Q: What surface does the binder cover on elicitor-responsive protein 3 (isoform X2) from Cryptomeria japonica? The binder is a nanobody, and these are the sequences.

Target: MDGYGSLNPVLEITVHGCSKLKNMSFFTKQHPYVWLDYVGMEFRTTTHKEGGNNPTYNQKYYFRLIEDVDQLDVHVYSKNSVATDTFIGSGRVYLQRVLSVGYDETAWPIVDKHKKFAGEVKLSMAILQSEANLIAGKNYKNCT

Starting nanobody: EVQLVESGGGLVQAGGSLRLSCVASGITISGLIMAWYRQPPGNERDWVATILGSLTYYADSVKGRFTVSRDNAKNTLYLQMNSLEPEDTATYYCWDQNRQIWGQGTLVTVSS

Structure prediction before any mutation:
Amino acid sequence: MDGYGSLNPVLEITVHGCSKLKNMSFFTKQHPYVWLDYVGMEFRTTTHKEGGNNPTYNQKYYFRLIEDVDQLDVHVYSKNSVATDTFIGSGRVYLQRVLSVGYDETAWPIVDKHKKFAGEVKLSMAILQSEANLIAGKNYKNCT
Amino acid sequence: EVQLVESGGGLVQAGGSLRLSCVASGITISGLIMAWYRQPPGNERDWVATILGSLTYYADSVKGRFTVSRDNAKNTLYLQMNSLEPEDTATYYCWDQNRQIWGQGTLVTVSS
């Protein structure tokens, strides 16, 4: 924990799933996972084996909110057992709503390498109080 | 080199309790963002609880029944599970967000 950075609010990102994913496999269901990039902090979901076009995850990621950052990137791949994973699409997630009202649940479009629609990634984002914010809000009781 | 090893799973009757442990090696868990997930048979992993400093967050389905905590001296994360229901049957995984490392899981079976 850095000293002064611990006062920043916490950004919670939930990756619910994807919908309408472009199918990159001819004969089989693909195995999608979602990759998040928030200011160079990269996280991936588990792989939804045979998740096809509409995988689900319900995975949560927590970040200290960084001022002057109003976006993050998402990428969707399909896992291959021995070959390089297949790129499905990428998109940009904007933080304006969650920063202004504290919550945002949106399906974000992604595009493939040819800039064609390749599906959506459904995220929920929330601004949560930190321990420091609770203390500043006049609750000086234990934070355990 | 870094490992998370879960234990404490088993067969328990509905209404019973279990405490799961996740012993970490190769990292110090103090200050890390850590979580419990569970994977019911035939389903994907679902988030259960997260601990971030002294803050804890819970899935709605386990609020009031489950408690996540850690013992820094033992480098161990805990999940206390009370009032267990058959729907809690799953393999439970410990997860470290910072290194994105999963444990190998411990099976909990809740019989009615």
């Amino acid at each position: 924990m850095d000293g002064y950075g611990s006062l920043n609010p916490v950004l919670e990102i939930t990756v619910h799933g994807c919908s309408k994913l472009k199918n990159m496999s001819f004969f089989t269901k693909q195995h999608p996972y979602v990759w998040l990039d928030y200011v160079g902090m990269e996280f991936r979901t588990t792989t939804h084996k045979e998740g096809g076009n509409n995988p689900t995850y319900n995975q949560k990621y927590y970040f200290r909110l960084i001022e002057d950052v109003d976006q993050l990137d998402v990428h969707v791949y399909s896992k291959n057992s021995v070959a390089t994973d297949t790129f499905i699409g990428s998109g940009r997630v904007y933080l304006q709503r969650v920063l202004s009202v504290g919550y945002d649940e949106t399906a974000w479009p992604i595009v493939d390498k040819h800039k064609k629609f390749a599906g959506e990634v459904k995220l929920s984002m929330a601004i949560l109080q930190s321990e420091a914010n609770l203390i500043a809000g006049k609750n000086y009781k234990n934070c355990t | 080199e870094v490992q998370l090893v879960e234990s404490g799973g088993g067969l328990v009757q509905a209404g019973g309790s279990l405490r799961l442990s996740c012993v970490a090696s190769g990292i110090t868990i103090s200050g890390l963002i850590m979580a419990w997930y569970r994977q019911p048979p035939g389903n994907e992993r679902d988030w259960v609880a997260t601990i971030l400093g002294s803050l804890t967050y819970y899935a709605d389905s386990v609020k009031g029944r489950f408690t996540v905590s850690r013992d820094n001296a033992k480098n161990t994360l805990y999940l206390q599970m009370n009032s267990l229901e058959p729907e809690d049957t799953a393999t439970y995984y410990c997860w470290d967000q910072n290194r994105q490392i999963w444990g190998q899981g411990t099976l909990v079976t809740v019989s009615s």

A: It covers mainly beta strands, including target residues Q59 to Y62 and E42 to R44, with V10 and L128 to one side. Numbering is sequential along each chain, not by an antibody scheme. Every structure here is a computed model, and every binding outcome is a prediction drawn from those models.

Q: Each round mutates the template, the best nanobody so far. What do Q97->F and Q100->K do in CDR3?

A: Q97 lies against target F43, Y61 and Y62 and hydrogen-bonds to the Y62 backbone. Q100 touches F43 and bonds to the backbone of E42 and R44. Predicted affinity falls sharply, and the model finds no reliable pose. Losing both amides may cost those bonds, and lysine could bring positive charge near target R44.

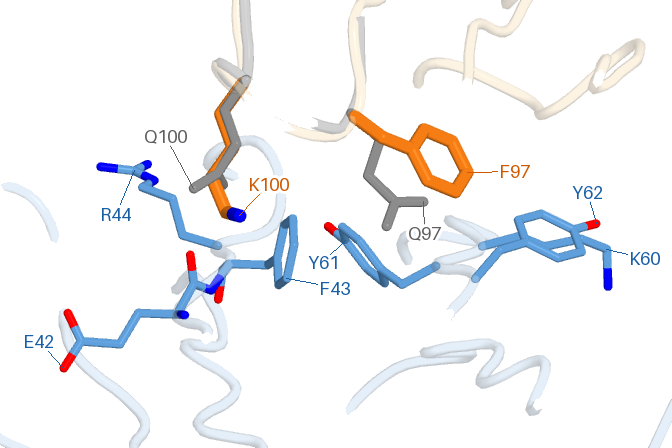
Q97->F and Q100->K overlaid on the template's pose near target F43, R44 and Y62, with old side chains gray, new ones orange and target residues blue. Dashes in these pictures mark polar contacts in a single prediction; a bond that most other predictions lack is treated as absent in the text.

Q: What about T50->Q in CDR2, with Q100->Y?

A: T50 rests on target Y62, while Q100 holds the backbone beside F43. The pair is predicted to be very damaging, leaving the binding mode uncertain. Both replacements are larger, so crowding is plausible at either site.

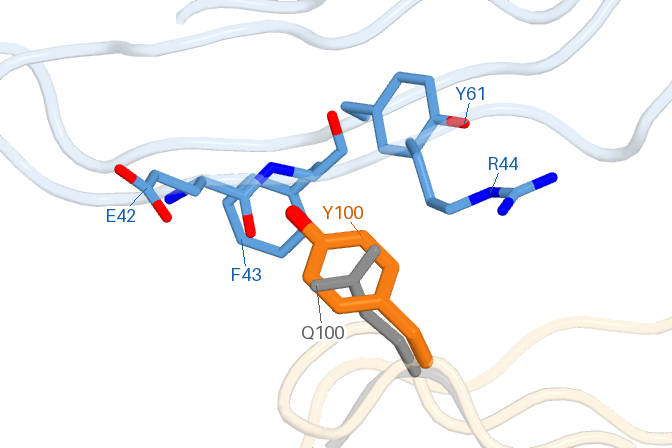
Q100->Y overlaid on the template's pose beside target E42, F43 and R44.

Q: And I33->V in CDR1, with R99->N in CDR3?

A: I33 leans on target Y62, and R99 has no lasting contact. Predicted affinity rises greatly, and this becomes the template. V33 only grazes Y62, N99 makes no stable contact either, and framework E44 trades its contact with target H48 for a hydrogen bond to T56. These contacts don't explain so large a gain. A smaller side chain may let the nanobody settle better, but neither mutation can be credited alone.

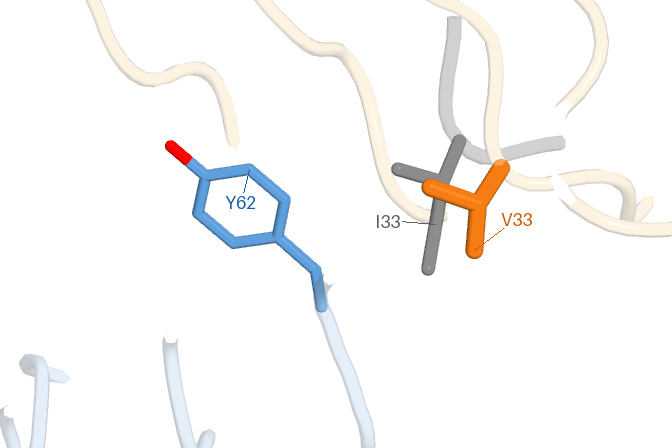
I33->V beside target Y62.

Q: What follows from V33->L and L52->F?

A: V33 skims target Y62, and L52 in CDR2 sits against V10 and Y62. Together the mutations are expected to hurt badly, and no dependable complex emerges. The added bulk may not fit around the Y62 ring.

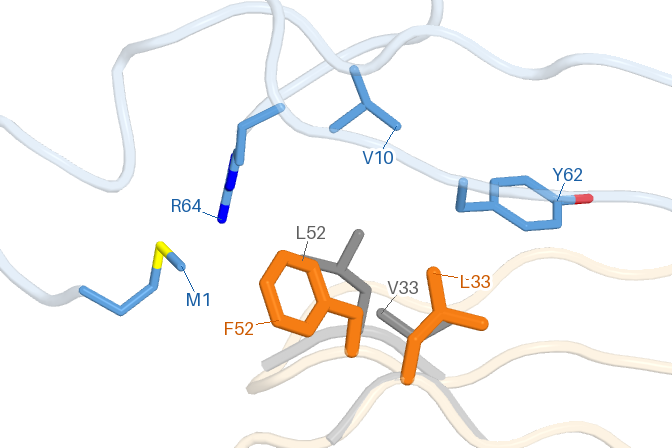
V33->L and L52->F overlaid on the template's pose near target V10, Y62 and R64.

Q: How do V33->F and T50->Y fare?

A: Both original residues meet target Y62, V33 only lightly. Predicted affinity decreases steeply, with no trustworthy pose. Aromatic rings can stack on tyrosine, but these probably need more room than valine and threonine leave.

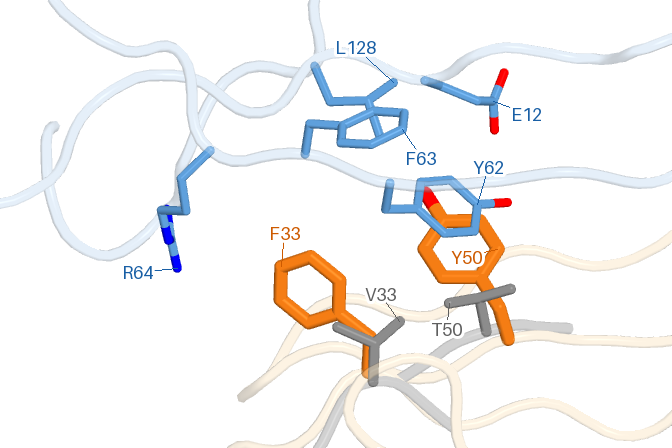
V33->F and T50->Y near target Y62, F63 and R64.

Q: What about T50->S with L52->I?

A: T50 contacts target Y62, and L52 contacts V10 and Y62. The pair is predicted to be tolerated, with no real change, so the template stays. The pose shifts: S50 touches and hydrogen-bonds to Y62, while I52 keeps Y62 but meets Y4 instead of V10. Nanobody Q100 gains a bond to the target's E42 backbone, and nanobody Y57 loses contact with Y62. The gains and losses may simply cancel.

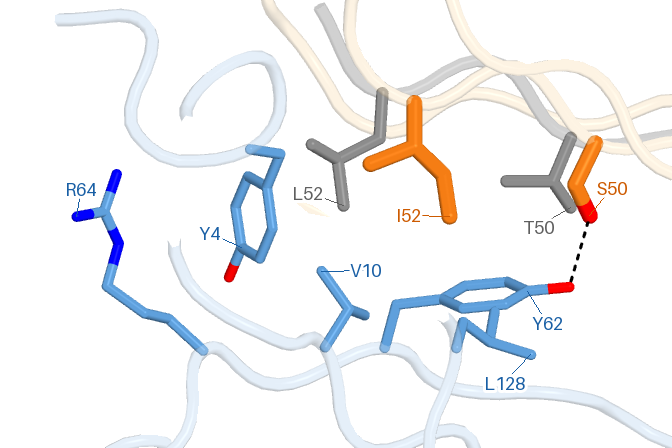
T50->S and L52->I among target Y4, V10 and Y62.

Q: In CDR3, what comes of W95->V and Q97->M?

A: W95 lies against target Y61. In this template, Q97 touches Y61 and Y62 and bonds to the Y62 backbone. A large fall in affinity is predicted, and the nanobody cannot be placed with confidence. Valine offers far less surface than tryptophan, and methionine cannot replace the amide's hydrogen bond, so either could be responsible.

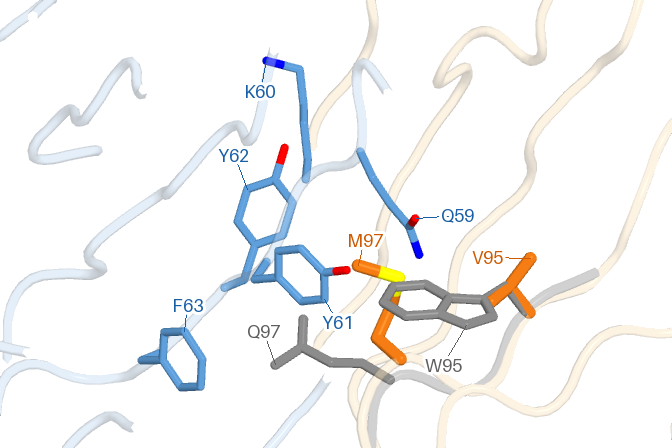
W95->V and Q97->M overlaid on the template's pose near target Y61 and Y62.

Q: And T50->L with Q97->Y?

A: T50 meets the target's Y62, and Q97 bonds to that residue's backbone while touching Y61. Predicted affinity falls a long way, and the pose is unresolved. Leucine may crowd Y62, and tyrosine's hydroxyl probably reaches too far to stand in for the amide.

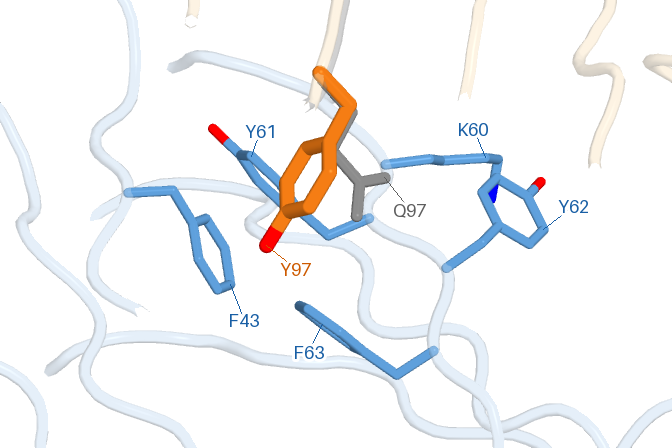
Q97->Y overlaid on the template's pose near target F43, Y61 and Y62.

Q: What happens with Y57->Q in CDR2 and Q100->T?

A: Y57 covers target Y62 and L128, while Q100 touches F43 and bonds to the R44 backbone. These mutations are predicted to be highly damaging, and yield no convincing pose. Glutamine gives up a ring on a largely nonpolar patch, and threonine may be too short to cover F43.

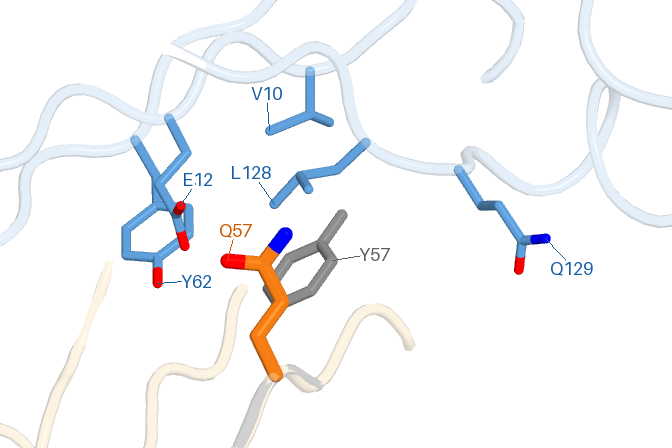
Y57->Q overlaid on the template's pose near target V10, Y62 and L128.

Q: How about W95->T and Q97->W?

A: Both original residues contact target Y61, and Q97 also holds the Y62 backbone. Predicted affinity decreases greatly, with no settled placement. Moving the large ring from 95 to 97 apparently does not preserve the fit, perhaps because it uncovers Y61 and displaces the amide.

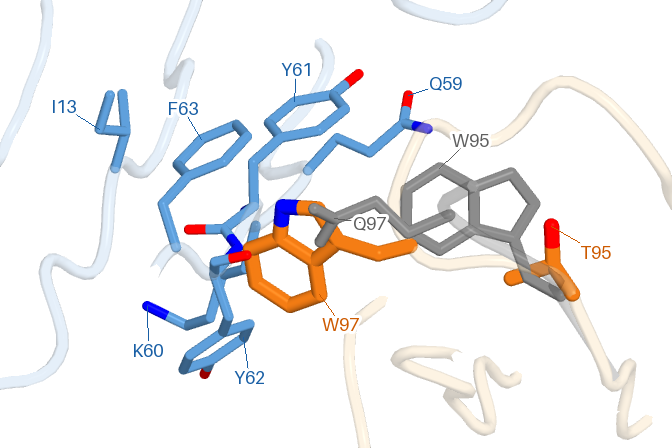
W95->T and Q97->W overlaid on the template's pose near target K60, Y61 and Y62.

Q: What if V33->Y accompanies Q97->M?

A: V33 brushes target Y62, and Q97 touches Y61 and Y62 while making its backbone bond. The combination is expected to hurt severely, and its pose is unreliable. W95 is intact here, which adds to the suspicion on methionine at 97, though a bulky tyrosine at 33 could be enough by itself.

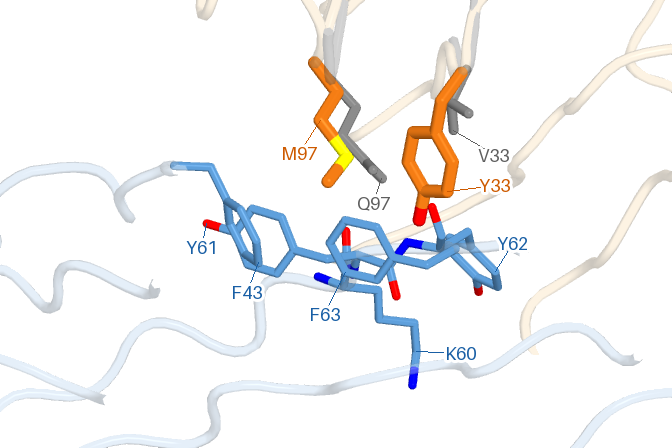
V33->Y and Q97->M overlaid on the template's pose near target Y61 and Y62.

Q: What do L55->Y in CDR2 and W95->D do?

A: L55 touches target S130, and W95 rests on Y61. Predicted affinity falls heavily, and the model gives no firm pose. Aspartate puts a charge where a broad ring meets Y61, which is probably costly. The effect of tyrosine at 55 cannot be separated from that.

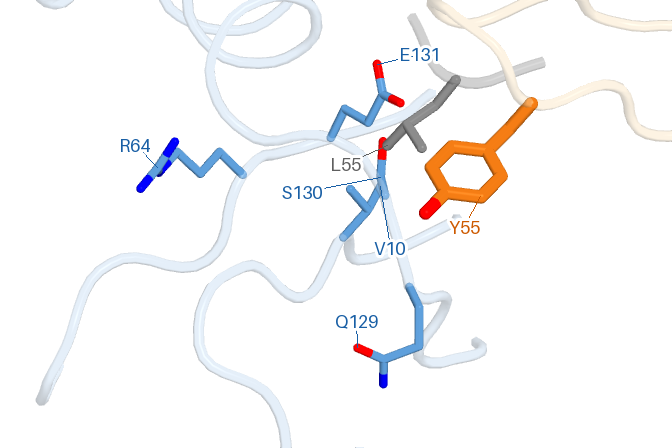
L55->Y near target Q129, S130 and E131.

Q: And Y57->F with Q100->M?

A: Y57 lies on target Y62 and L128, and Q100 contacts F43 and bonds to the R44 backbone. Predicted affinity increases clearly, making this the new template. F57 keeps Y62 and L128 and adds V10. M100 gives up the hydrogen bond but lies along F43 and R44, and nanobody L52 picks up target R64. Both spots seem to suit nonpolar side chains of about the original size, though each mutation's share is unknown.

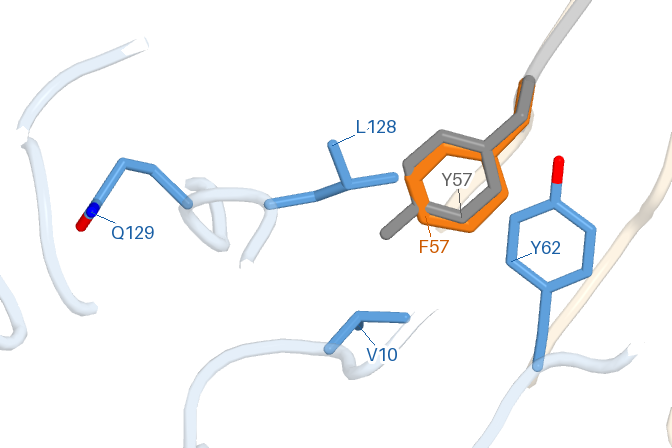
Y57->F among target V10, Y62 and L128.

Q: What about F57->Y with Q97->F?

A: F57 spans target V10, Y62 and L128, while Q97 touches Y61 and Y62 and keeps its backbone bond. The pair is predicted to be strongly damaging, with no credible pose. Tyrosine at 57 is compatible with the earlier templates, so the loss of Q97 is the likelier cause.

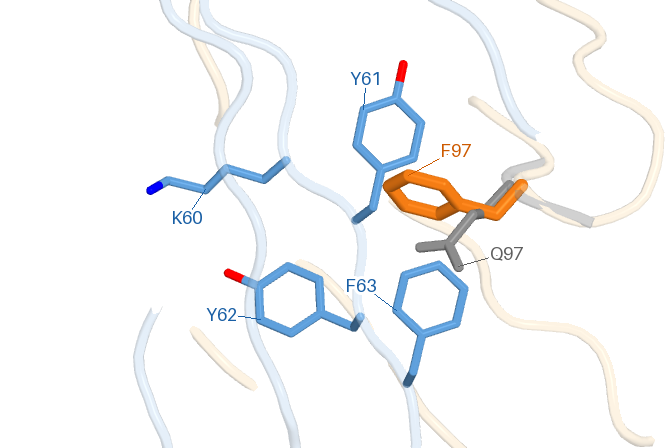
Q97->F overlaid on the template's pose near target Y61, Y62 and F63.

Q: How do W95->H and Q97->V fare?

A: W95 and Q97 share target Y61, with Q97 also bonded to the Y62 backbone. Predicted affinity decreases sharply, and the arrangement of the complex is in doubt. Histidine's smaller, more polar ring may cover Y61 poorly, and valine's side chain cannot hydrogen-bond.

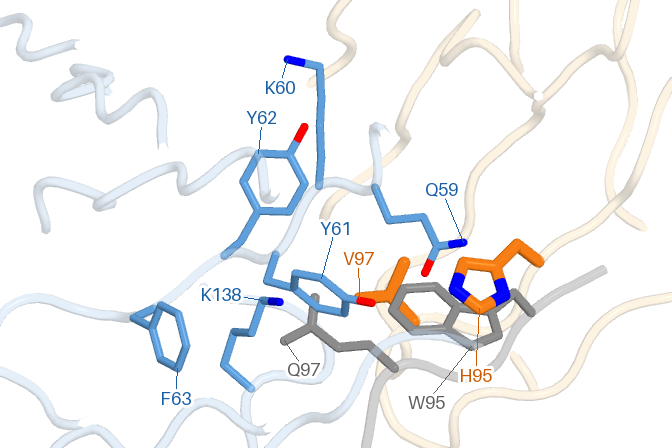
W95->H and Q97->V near target K60, Y61 and Y62.

Q: And T50->I with L52->F?

A: T50 touches target Y62, and L52 now reaches V10, Y62, F63 and R64. Predicted affinity falls greatly, so the template stands. I50 contacts K60 as well as Y62, and F52 keeps the leucine's partners. Nanobody V33 now presses on Y62, while framework W47 loses it. The contacts alone don't account for so large a drop, but extra bulk may disturb the fit around Y62.

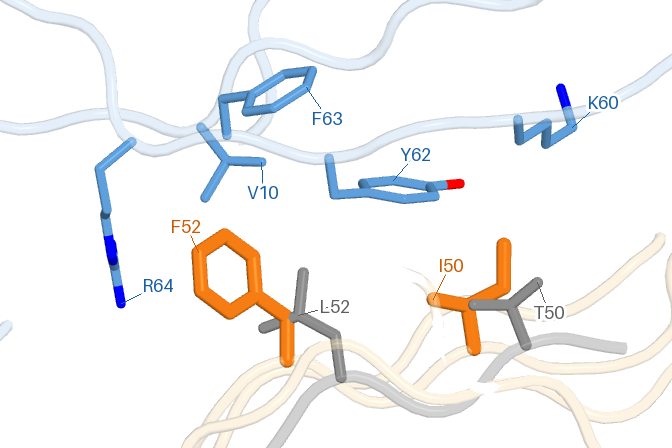
T50->I and L52->F among target V10, K60, Y62 and R64.

Q: Which design comes out best overall?

A: It is the one carrying I33->V, R99->N, Y57->F and Q100->M. Its predicted affinity is far above the start's, and its interface is modeled with confidence.

Final nanobody: EVQLVESGGGLVQAGGSLRLSCVASGITISGLVMAWYRQPPGNERDWVATILGSLTFYADSVKGRFTVSRDNAKNTLYLQMNSLEPEDTATYYCWDQNNMIWGQGTLVTVSS

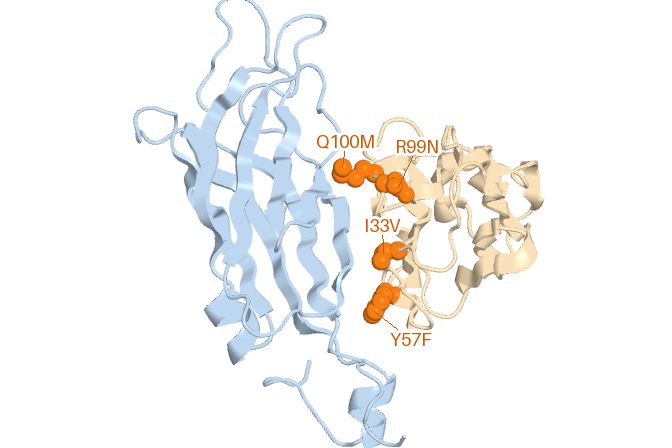
The whole final complex, with the target pale blue, the nanobody pale orange and side chains that differ from the start as orange spheres.

Q: So what does this target want from a binder?

A: The predictions favor a close fit around target Y61 and Y62. In CDR3, that means tryptophan at 95 against Y61 and glutamine at 97 bonding to the Y62 backbone. Around Y62, they favor small residues, with valine at 33 and threonine at 50, or serine when paired with I52. Leucine at 52 and phenylalanine at 57 supply nonpolar cover that extends to target V10 and L128, and methionine at 100 suits F43 and R44. N99 comes with the best design but has no clear role at the interface.

The framework contributes too, though it is never varied: Y37 meets target Q59 and the K60 backbone, W47 meets K60 and Y62, E44 bonds to T56, and W102 touches T46.

The predictions argue against added bulk at 33, 50 or 52, a smaller residue at 95, glutamine at 57, and trading Q97 for an aromatic or nonpolar side chain. Since the mutations all come in pairs, each single-position preference remains an inference.